Mutating a minibinder against barstar

A tryptophan stands out among the aspartates and small polar residues on one face of barstar, the inhibitor of the ribonuclease barnase. The target here was a barstar from Cyanophyceae, and the binder was a helical miniprotein of 66 residues.

Target sequence: MDKLLAIFKGELSPGLYKVTTEVNIDELSSLCKEYGFQFFYINGNDVATKAEFFQASAQTMNFPDYFGNNWDAFSDCIDDLSWLSADGYILLYTQPDNFANNDPSEWSIALDIFQEVLESWRETDTPMYVLLRTDSLALDTLEVL

Starting binder sequence: FLERVEEAIASGRASKDLKRKYRLLRRSLRRLENMGDDPENRENRENLRRFIERIRRTIREMMEEL

This is the structural model for those sequences.
């Protein structure tokens, strides 16, 4: 949790991170509310397939009812988020191992999209963070918090 | 409409957010143009049209603030 506080101090660059320590979800949610961030949470225990990933994403990020349940539509929606204006966005995705192990090829697409979308958000004045909480998924190219 | 947005971008009057929404709009329009008329794509085309309309509305609102 102490490393995550850097987000709210403006001391951590927006982007995609691997988190290997326990995250207090209620505390993170409260901090987001305090600092004007939108907080999104995906519990990966419920997500093993692409369809389940789209359902969880649409639910937590409140995707519009025209979300088409495909990767292009997912990319468009997470690039947009205009229905949820905020001073910043944090997506916490715990246990992504479940999706990554069950369907590695679709997980690879999800990961590529996260990286592309976060680069797009980095060009704005609104920071976005995607935090992948995992002990065992390698993700060697990601900075660890 | 698009010409006015492009002029705002070229003149340096557009915010980073407006430029980003414009890029998103252009990408979506190209995707719509490239979709076929196949019945299997009908729902996806309609969903994409609705997304495009929302982005157009957002850009219009941003342009009104200039």
């Amino acid at each position: 949790m102490d490393k995550l506080l850097a987000i709210f101090k403006g001391e951590l660059s927006p982007g995609l991170y691997k988190v290997t320590t326990e995250v207090n979800i209620d505390e993170l949610s409260s901090l987001c509310k305090e600092y004007g961030f939108q907080f999104f949470y995906i519990n990966g225990n419920d997500v093993a397939t692409k369809a389940e990933f789209f359902q969880a994403s649409a639910q937590t990020m409140n995707f519009p009812d025209y979300f088409g349940n495909n990767w292009d539509a997912f990319s468009d929606c997470i690039d947009d988020l205009s229905w949820l204006s905020a001073d910043g966005y944090i997506l916490l995705y715990t246990q992504p191992d479940n999706f990554a192990n069950n369907d590695p090829s679709e997980w690879s697409i999800a990961l590529d999209i996260f990286q592309e979308v976060l680069e797009s958000w980095r060009e704005t004045d609104t920071p976005m963070y995607v935090l992948l909480r995992t002990d065992s998924l390698a993700l060697d190219t990601l900075e660890v918090l | 409409f698009l010409e006015r947005v492009e002029e705002a971008i070229a003149s340096g009057r557009a915010s980073k957010d407006l430029k980003r929404k414009y890029r998103l709009l252009r990408r979506s329009l190209r995707r719509l143009e490239n979709m076929g008329d196949d019945p299997e794509n009908r729902e996806n085309r309609e969903n994409l049209r609705r997304f495009i309309e929302r982005i157009r509305r957002t850009i219009r609102e941003m342009m009104e603030e200039l």

Each step mutated the best design so far, called the template, and compared the variant with it. All structures and outcomes came from computer predictions assessed at the interface, and none was measured. Mutated residues always belong to the binder.

Step 1. K21->H + N47->D changed the binder's second and third helices. The starting design had no reliable placement on barstar, so neither old residue had a known partner. Against the template, the variant lost on predicted affinity and was dropped. It could not be placed reliably either, leaving no contacts to explain the loss.

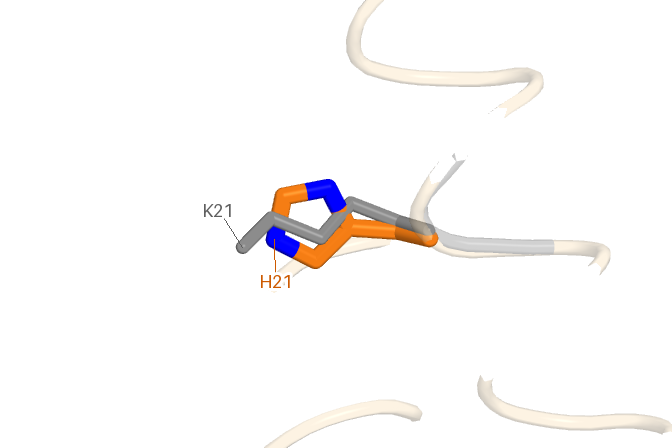
K21->H, with the old binder laid onto the new pose and no target residue near enough to draw; close-ups show old side chains in gray, new ones in orange and target residues in blue. Each close-up shows one of several predicted models, with close polar atoms joined by dashes; some don't hold up in repeat predictions, and the text doesn't count them.

Step 2. R20->K exchanged one positive side chain for another in the second helix, again with no known contacts. Carrying it, the binder formed a far stronger predicted interaction and became the template. K20 made a salt bridge with barstar's D79, hydrogen-bonded to the D79 backbone and to S120, and lay against W121 and T124. Lysine's compact ammonium tip probably fitted among these partners better than arginine's broad guanidinium group.

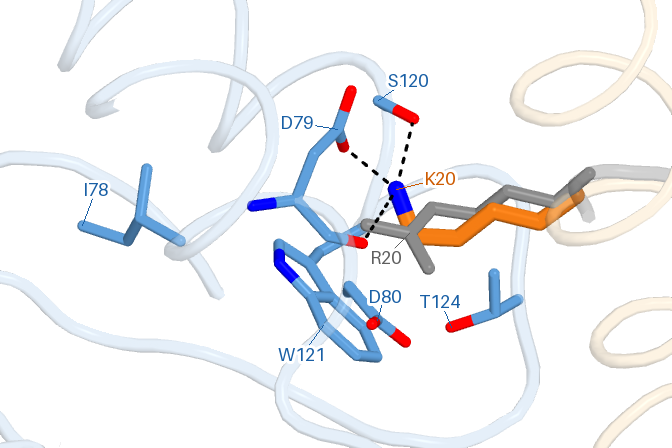
R20->K with target residues D79, S120, W121 and T124.

Step 3. R31->L + I55->M altered both helices. R31 had rested against the target's D72 and formed a salt bridge with D76, while I55 had touched D80. All told, the variant was predicted to bind far more weakly and was discarded. The model no longer settled on a pose. Leucine cannot pair with an aspartate, which suggested one cause, although the methionine may have contributed.

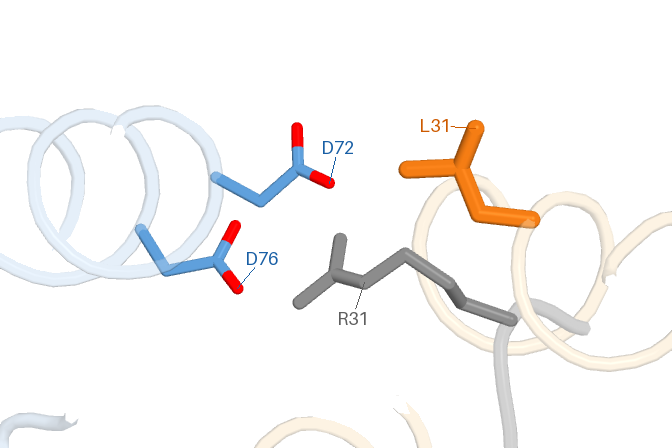
R31->L with target residues D72 and D76.

Step 4. K20->T replaced the lysine lodged among barstar's D79, S120, W121 and T124. The variant lost heavily to the template on predicted affinity, so K20 stayed. With this single mutation, the binder's placement became uncertain again. Threonine is short and uncharged, and presumably could neither reach as far nor supply the salt bridge to D79.

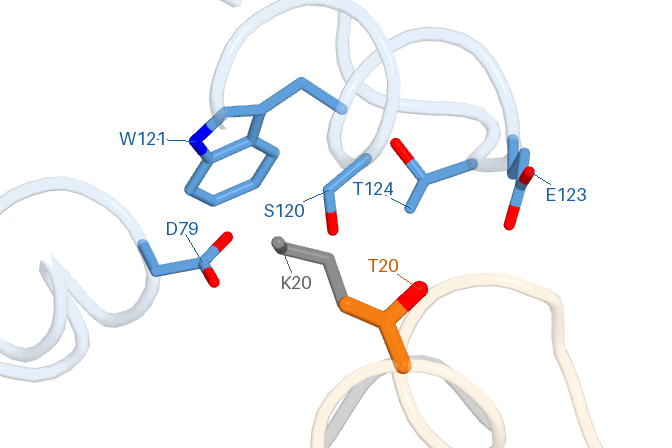
K20->T, with the variant laid onto the earlier design's pose, near target residues D79, S120, W121 and T124.

Step 5. K20->R + R31->M changed the residues that paired with the target's D79 and D76, respectively. The modelled interaction was far weaker than the template's, and neither mutation was kept. No dependable pose emerged, just as in the starting design, which also had R20. Positive charge alone seemed insufficient at position 20, though the lost charge at 31 could have shared the blame.

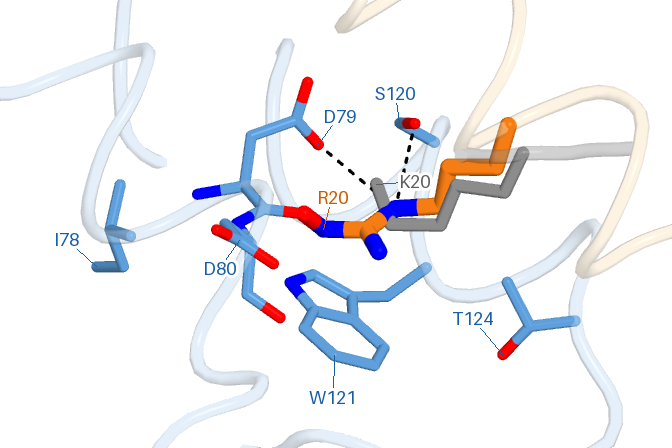
K20->R with target residues D79, S120, W121 and T124.

Step 6. L24->E + F51->I affected the middle of the interface. L24, in the second helix, had leaned on barstar's D79 and D80, and F51, in the third, had covered Y66, D76 and D80. The variant was expected to bind far more weakly and was set aside. Its position on the target was unresolved. A glutamate would plausibly be repelled by the aspartates, and isoleucine lacks a broad aromatic face, but the two effects could not be separated.

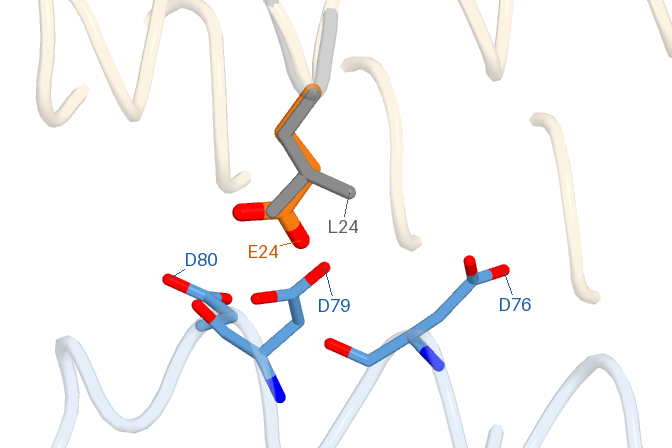
L24->E, with the variant laid onto the earlier design's pose, near target residues D76, D79 and D80.

Step 7. R31->E + R54->K replaced the arginine facing the target's D72 and D76 and a third-helix arginine lying against Y66 and W83. Against the template, the variant lost by a wide margin on predicted affinity and was rejected. E31 put a negative charge close to both aspartates, while K54 left the aromatic rings and hydrogen-bonded to S82. The binder's D17 and T58 also lost hydrogen bonds. Repulsion was a likely contributor, though neither mutation was tested alone.

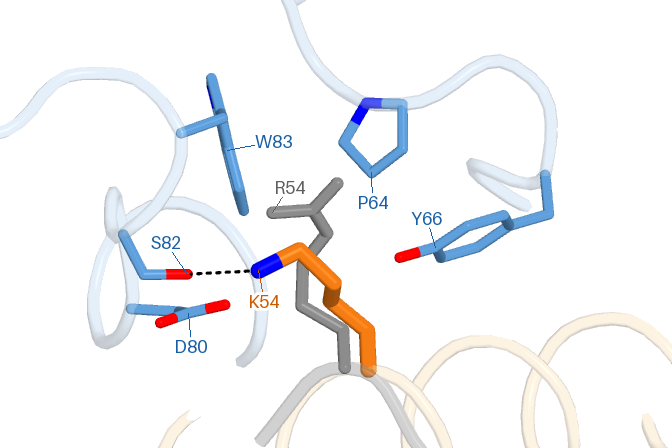
R54->K with target residues Y66, S82 and W83.

Step 8. D17->Y changed a second-helix residue that had hydrogen-bonded to a barstar loop, at T126 and the backbone of D125. Carrying it, the binder formed a weaker predicted interaction, and the template stood. Y17 lay against W121 but made neither hydrogen bond. In the third helix, I55 lost touch with the target's D80, and T58 with S82. The bulky ring may have shifted the binder enough to cost contacts elsewhere.

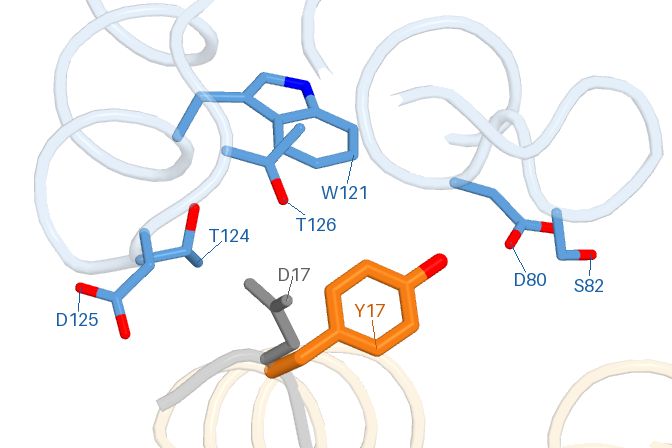
D17->Y with target residues W121, T124, D125 and T126.

Step 9. D17->E + R54->H revisited the aspartate bonded to the target's D125 and T126 and the arginine beside Y66 and W83. All told, the variant was predicted to bind more strongly, and it became the template. E17 kept both hydrogen bonds and added contact with T124, despite approaching the negative charge of D125. H54 stayed against Y66 and hydrogen-bonded to D80 and S82, while the binder's T58 lost its bond to S82. Histidine's ring can both pack and hydrogen-bond, which may have suited this spot, but the credit belonged to the pair.

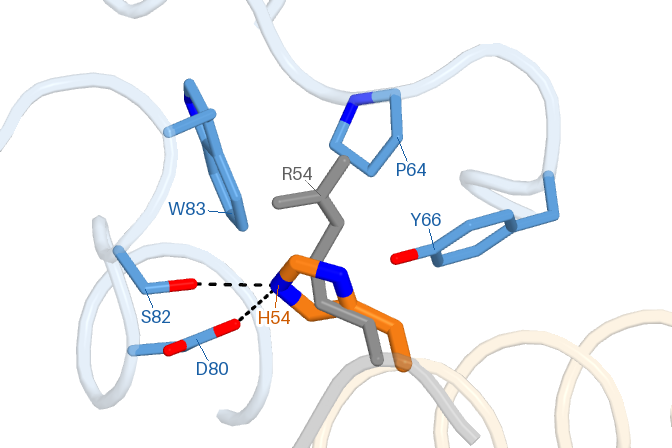
R54->H with target residues Y66, D80, S82 and W83.

Step 10. R50->K altered a third-helix arginine that had touched barstar's Y66 and formed a salt bridge with D65. The variant roughly tied with the template on predicted affinity and was not adopted. K50 kept the tyrosine contact but lost the salt bridge. That bridge apparently added little, as is common for ion pairs exposed to water.

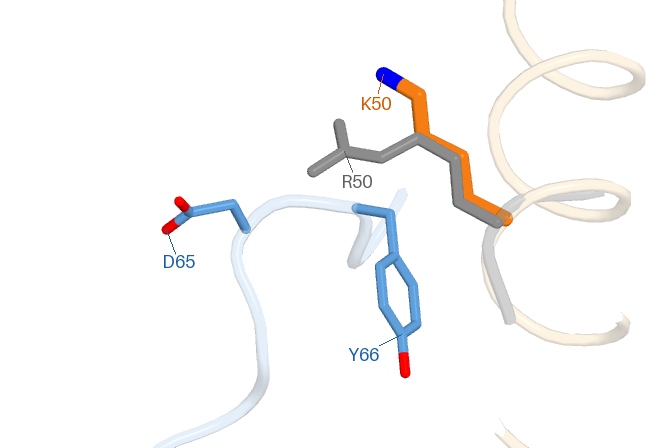
R50->K with target residues D65 and Y66.

Step 11. R31->Q put a neutral polar residue in place of the arginine that touched the target's D72 and paired with D76. The computed interaction was weaker than the template's, so R31 remained. Q31 only grazed the two aspartates. This mutation isolated position 31 and suggested that a long, positive side chain mattered there, in keeping with the losses of the variants containing leucine, methionine or glutamate.

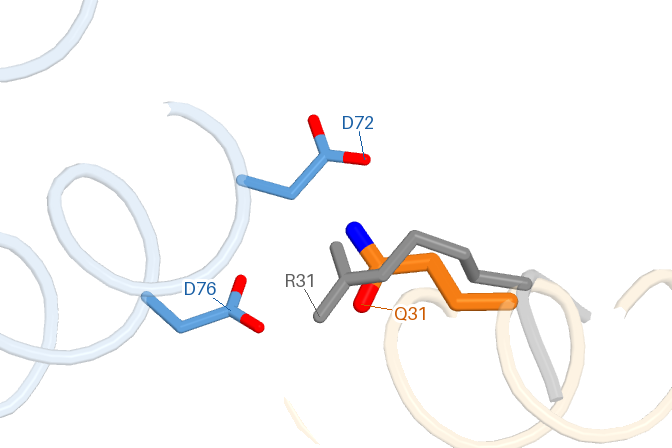
R31->Q with target residues D72 and D76.

Step 12. N44->D added a negative charge in the third helix, where the asparagine had only brushed barstar's loop residues G68 and N70. The variant was predicted to bind about as well as the template, which was retained. D44 made the same faint contact. A residue at the rim, facing uncharged partners, probably had little to gain or lose from this charge.

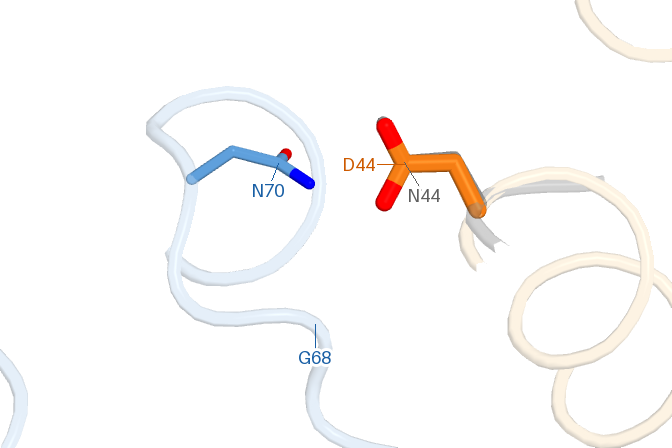
N44->D with target residues G68 and N70.

Step 13. F51->H + H54->L changed two rings that touched the target's Y66. F51 had also covered D76 and D80, and H54 had hydrogen-bonded to D80 and S82. Against the template, the variant lost on predicted affinity and was dropped. H51 touched Y66, D76 and C77 and hydrogen-bonded to D80, while L54 met only W83. The binder's N47 and T58 gained hydrogen bonds, but L24 lost contact with barstar's D79, and I55 with D80. The new bonds apparently did not repay the losses, and either mutation could have been responsible.

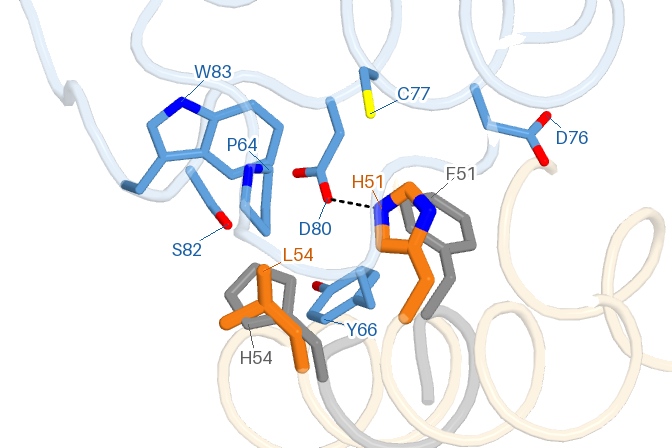
F51->H + H54->L with target residues Y66, D76, C77, D80, S82 and W83.

Step 14. T58->V replaced a third-helix threonine that, in this template, scarcely reached barstar's S82. Carrying it, the binder formed a stronger predicted interaction and became the new template. V58 sat against S82. Valine has nearly threonine's shape, with a methyl in place of the hydroxyl. That hydroxyl had lost its target partner in step 9, so a nonpolar group probably made better use of the space.

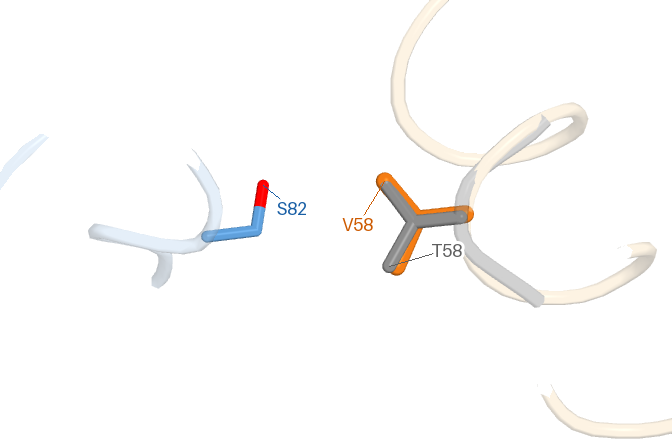
T58->V with target residue S82.

Step 15. E17->L removed the glutamate that touched the target's T124 and hydrogen-bonded to T126 and the D125 backbone. All told, the variant was predicted to bind much as before, and E17 stayed. L17 made only glancing contact with W121 and T124, while the binder's K16 gained contact with E123. Relief of the repulsion from D125 may have offset the lost hydrogen bonds. Their dispensability here also suggested that the tyrosine in step 8 had done more than break them.

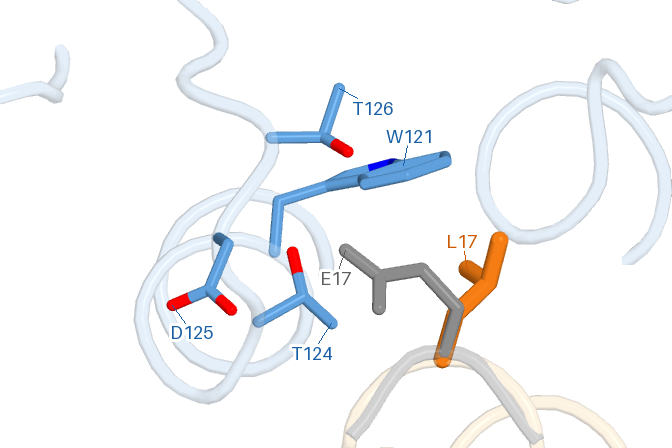
E17->L with target residues W121, T124, D125 and T126.

Step 16. K21->N + L24->H changed two second-helix residues. K21 had formed a salt bridge with barstar's D80 and hydrogen-bonded to its backbone, while L24 had lain across D76, D79 and D80. The variant fell far behind the template on predicted affinity and was discarded. N21 found no lasting partner, and H24 touched D76 and D79, with a hydrogen bond to D76. The binder's K20 lost its bond to S120, and R27 its salt bridge with D76. Together, the mutations seemed to loosen the hold on the acidic helix.

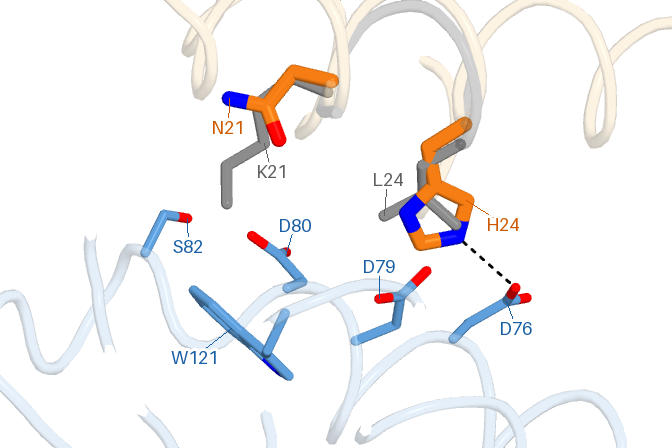
K21->N + L24->H with target residues D76, D79 and D80.

Step 17. R27->Y + S28->R moved an arginine one place along the second helix. R27 had formed salt bridges with the target's D76 and D79, whereas S28 had hardly reached D76. The modelled interaction was far weaker than the template's, and the template stood. Y27 made no consistent contact. R28 paired with D80 and hydrogen-bonded to the D76 backbone, but the binder's L24 and F51 both lost contact with D76, and F51 with D80 too. Net charge was unchanged, so the relocated arginine may have crowded the central packing while leaving its old role unfilled.

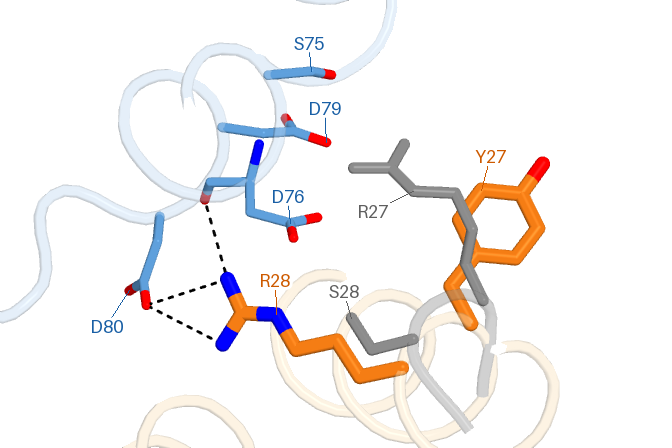
R27->Y + S28->R with target residues D76, D79 and D80.

The best design overall came from step 14 and carried D17->E + R20->K + R54->H + T58->V. It had a confidently modelled interface and was predicted to bind far more strongly than the start.

Final binder sequence: FLERVEEAIASGRASKELKKKYRLLRRSLRRLENMGDDPENRENRENLRRFIEHIRRVIREMMEEL

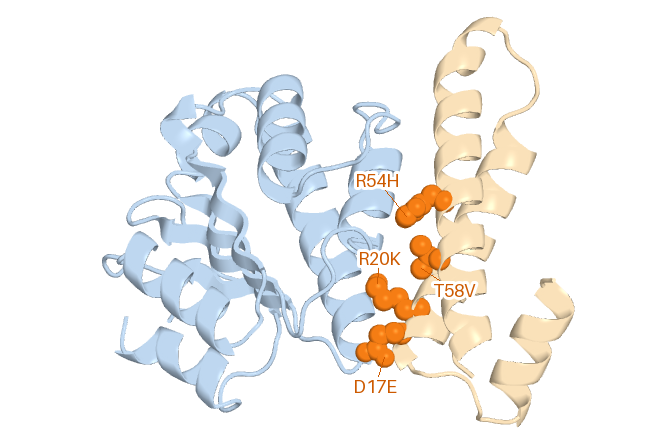
The final complex, with barstar in pale blue, the binder in pale orange and side chains that differ from the start as orange spheres.

The predictions favored a binder that met barstar's acidic helix with precisely placed positive charges. The clearest requirement was lysine at position 20, reaching the target's D79 and S120 beside W121, where neither arginine nor threonine served. Arginine at 31, facing D72 and D76, was also supported by a single mutation. K21, paired with the target's D80, and R27, paired with D76 and D79, appeared worth keeping, although both were changed only in combination.

Alongside these charges, the predictions favored the hydrophobic L24 and F51 over the acidic helix and histidine at 54 near the target's Y66, D80 and S82, again on evidence from paired mutations. A small nonpolar valine suited position 58. Positions 17, 44 and 50 tolerated some change. The models argued against placing negative charge opposite the central aspartates, neutralizing the residues paired with them, or adding bulk such as tyrosine at 17 and possibly arginine at 28.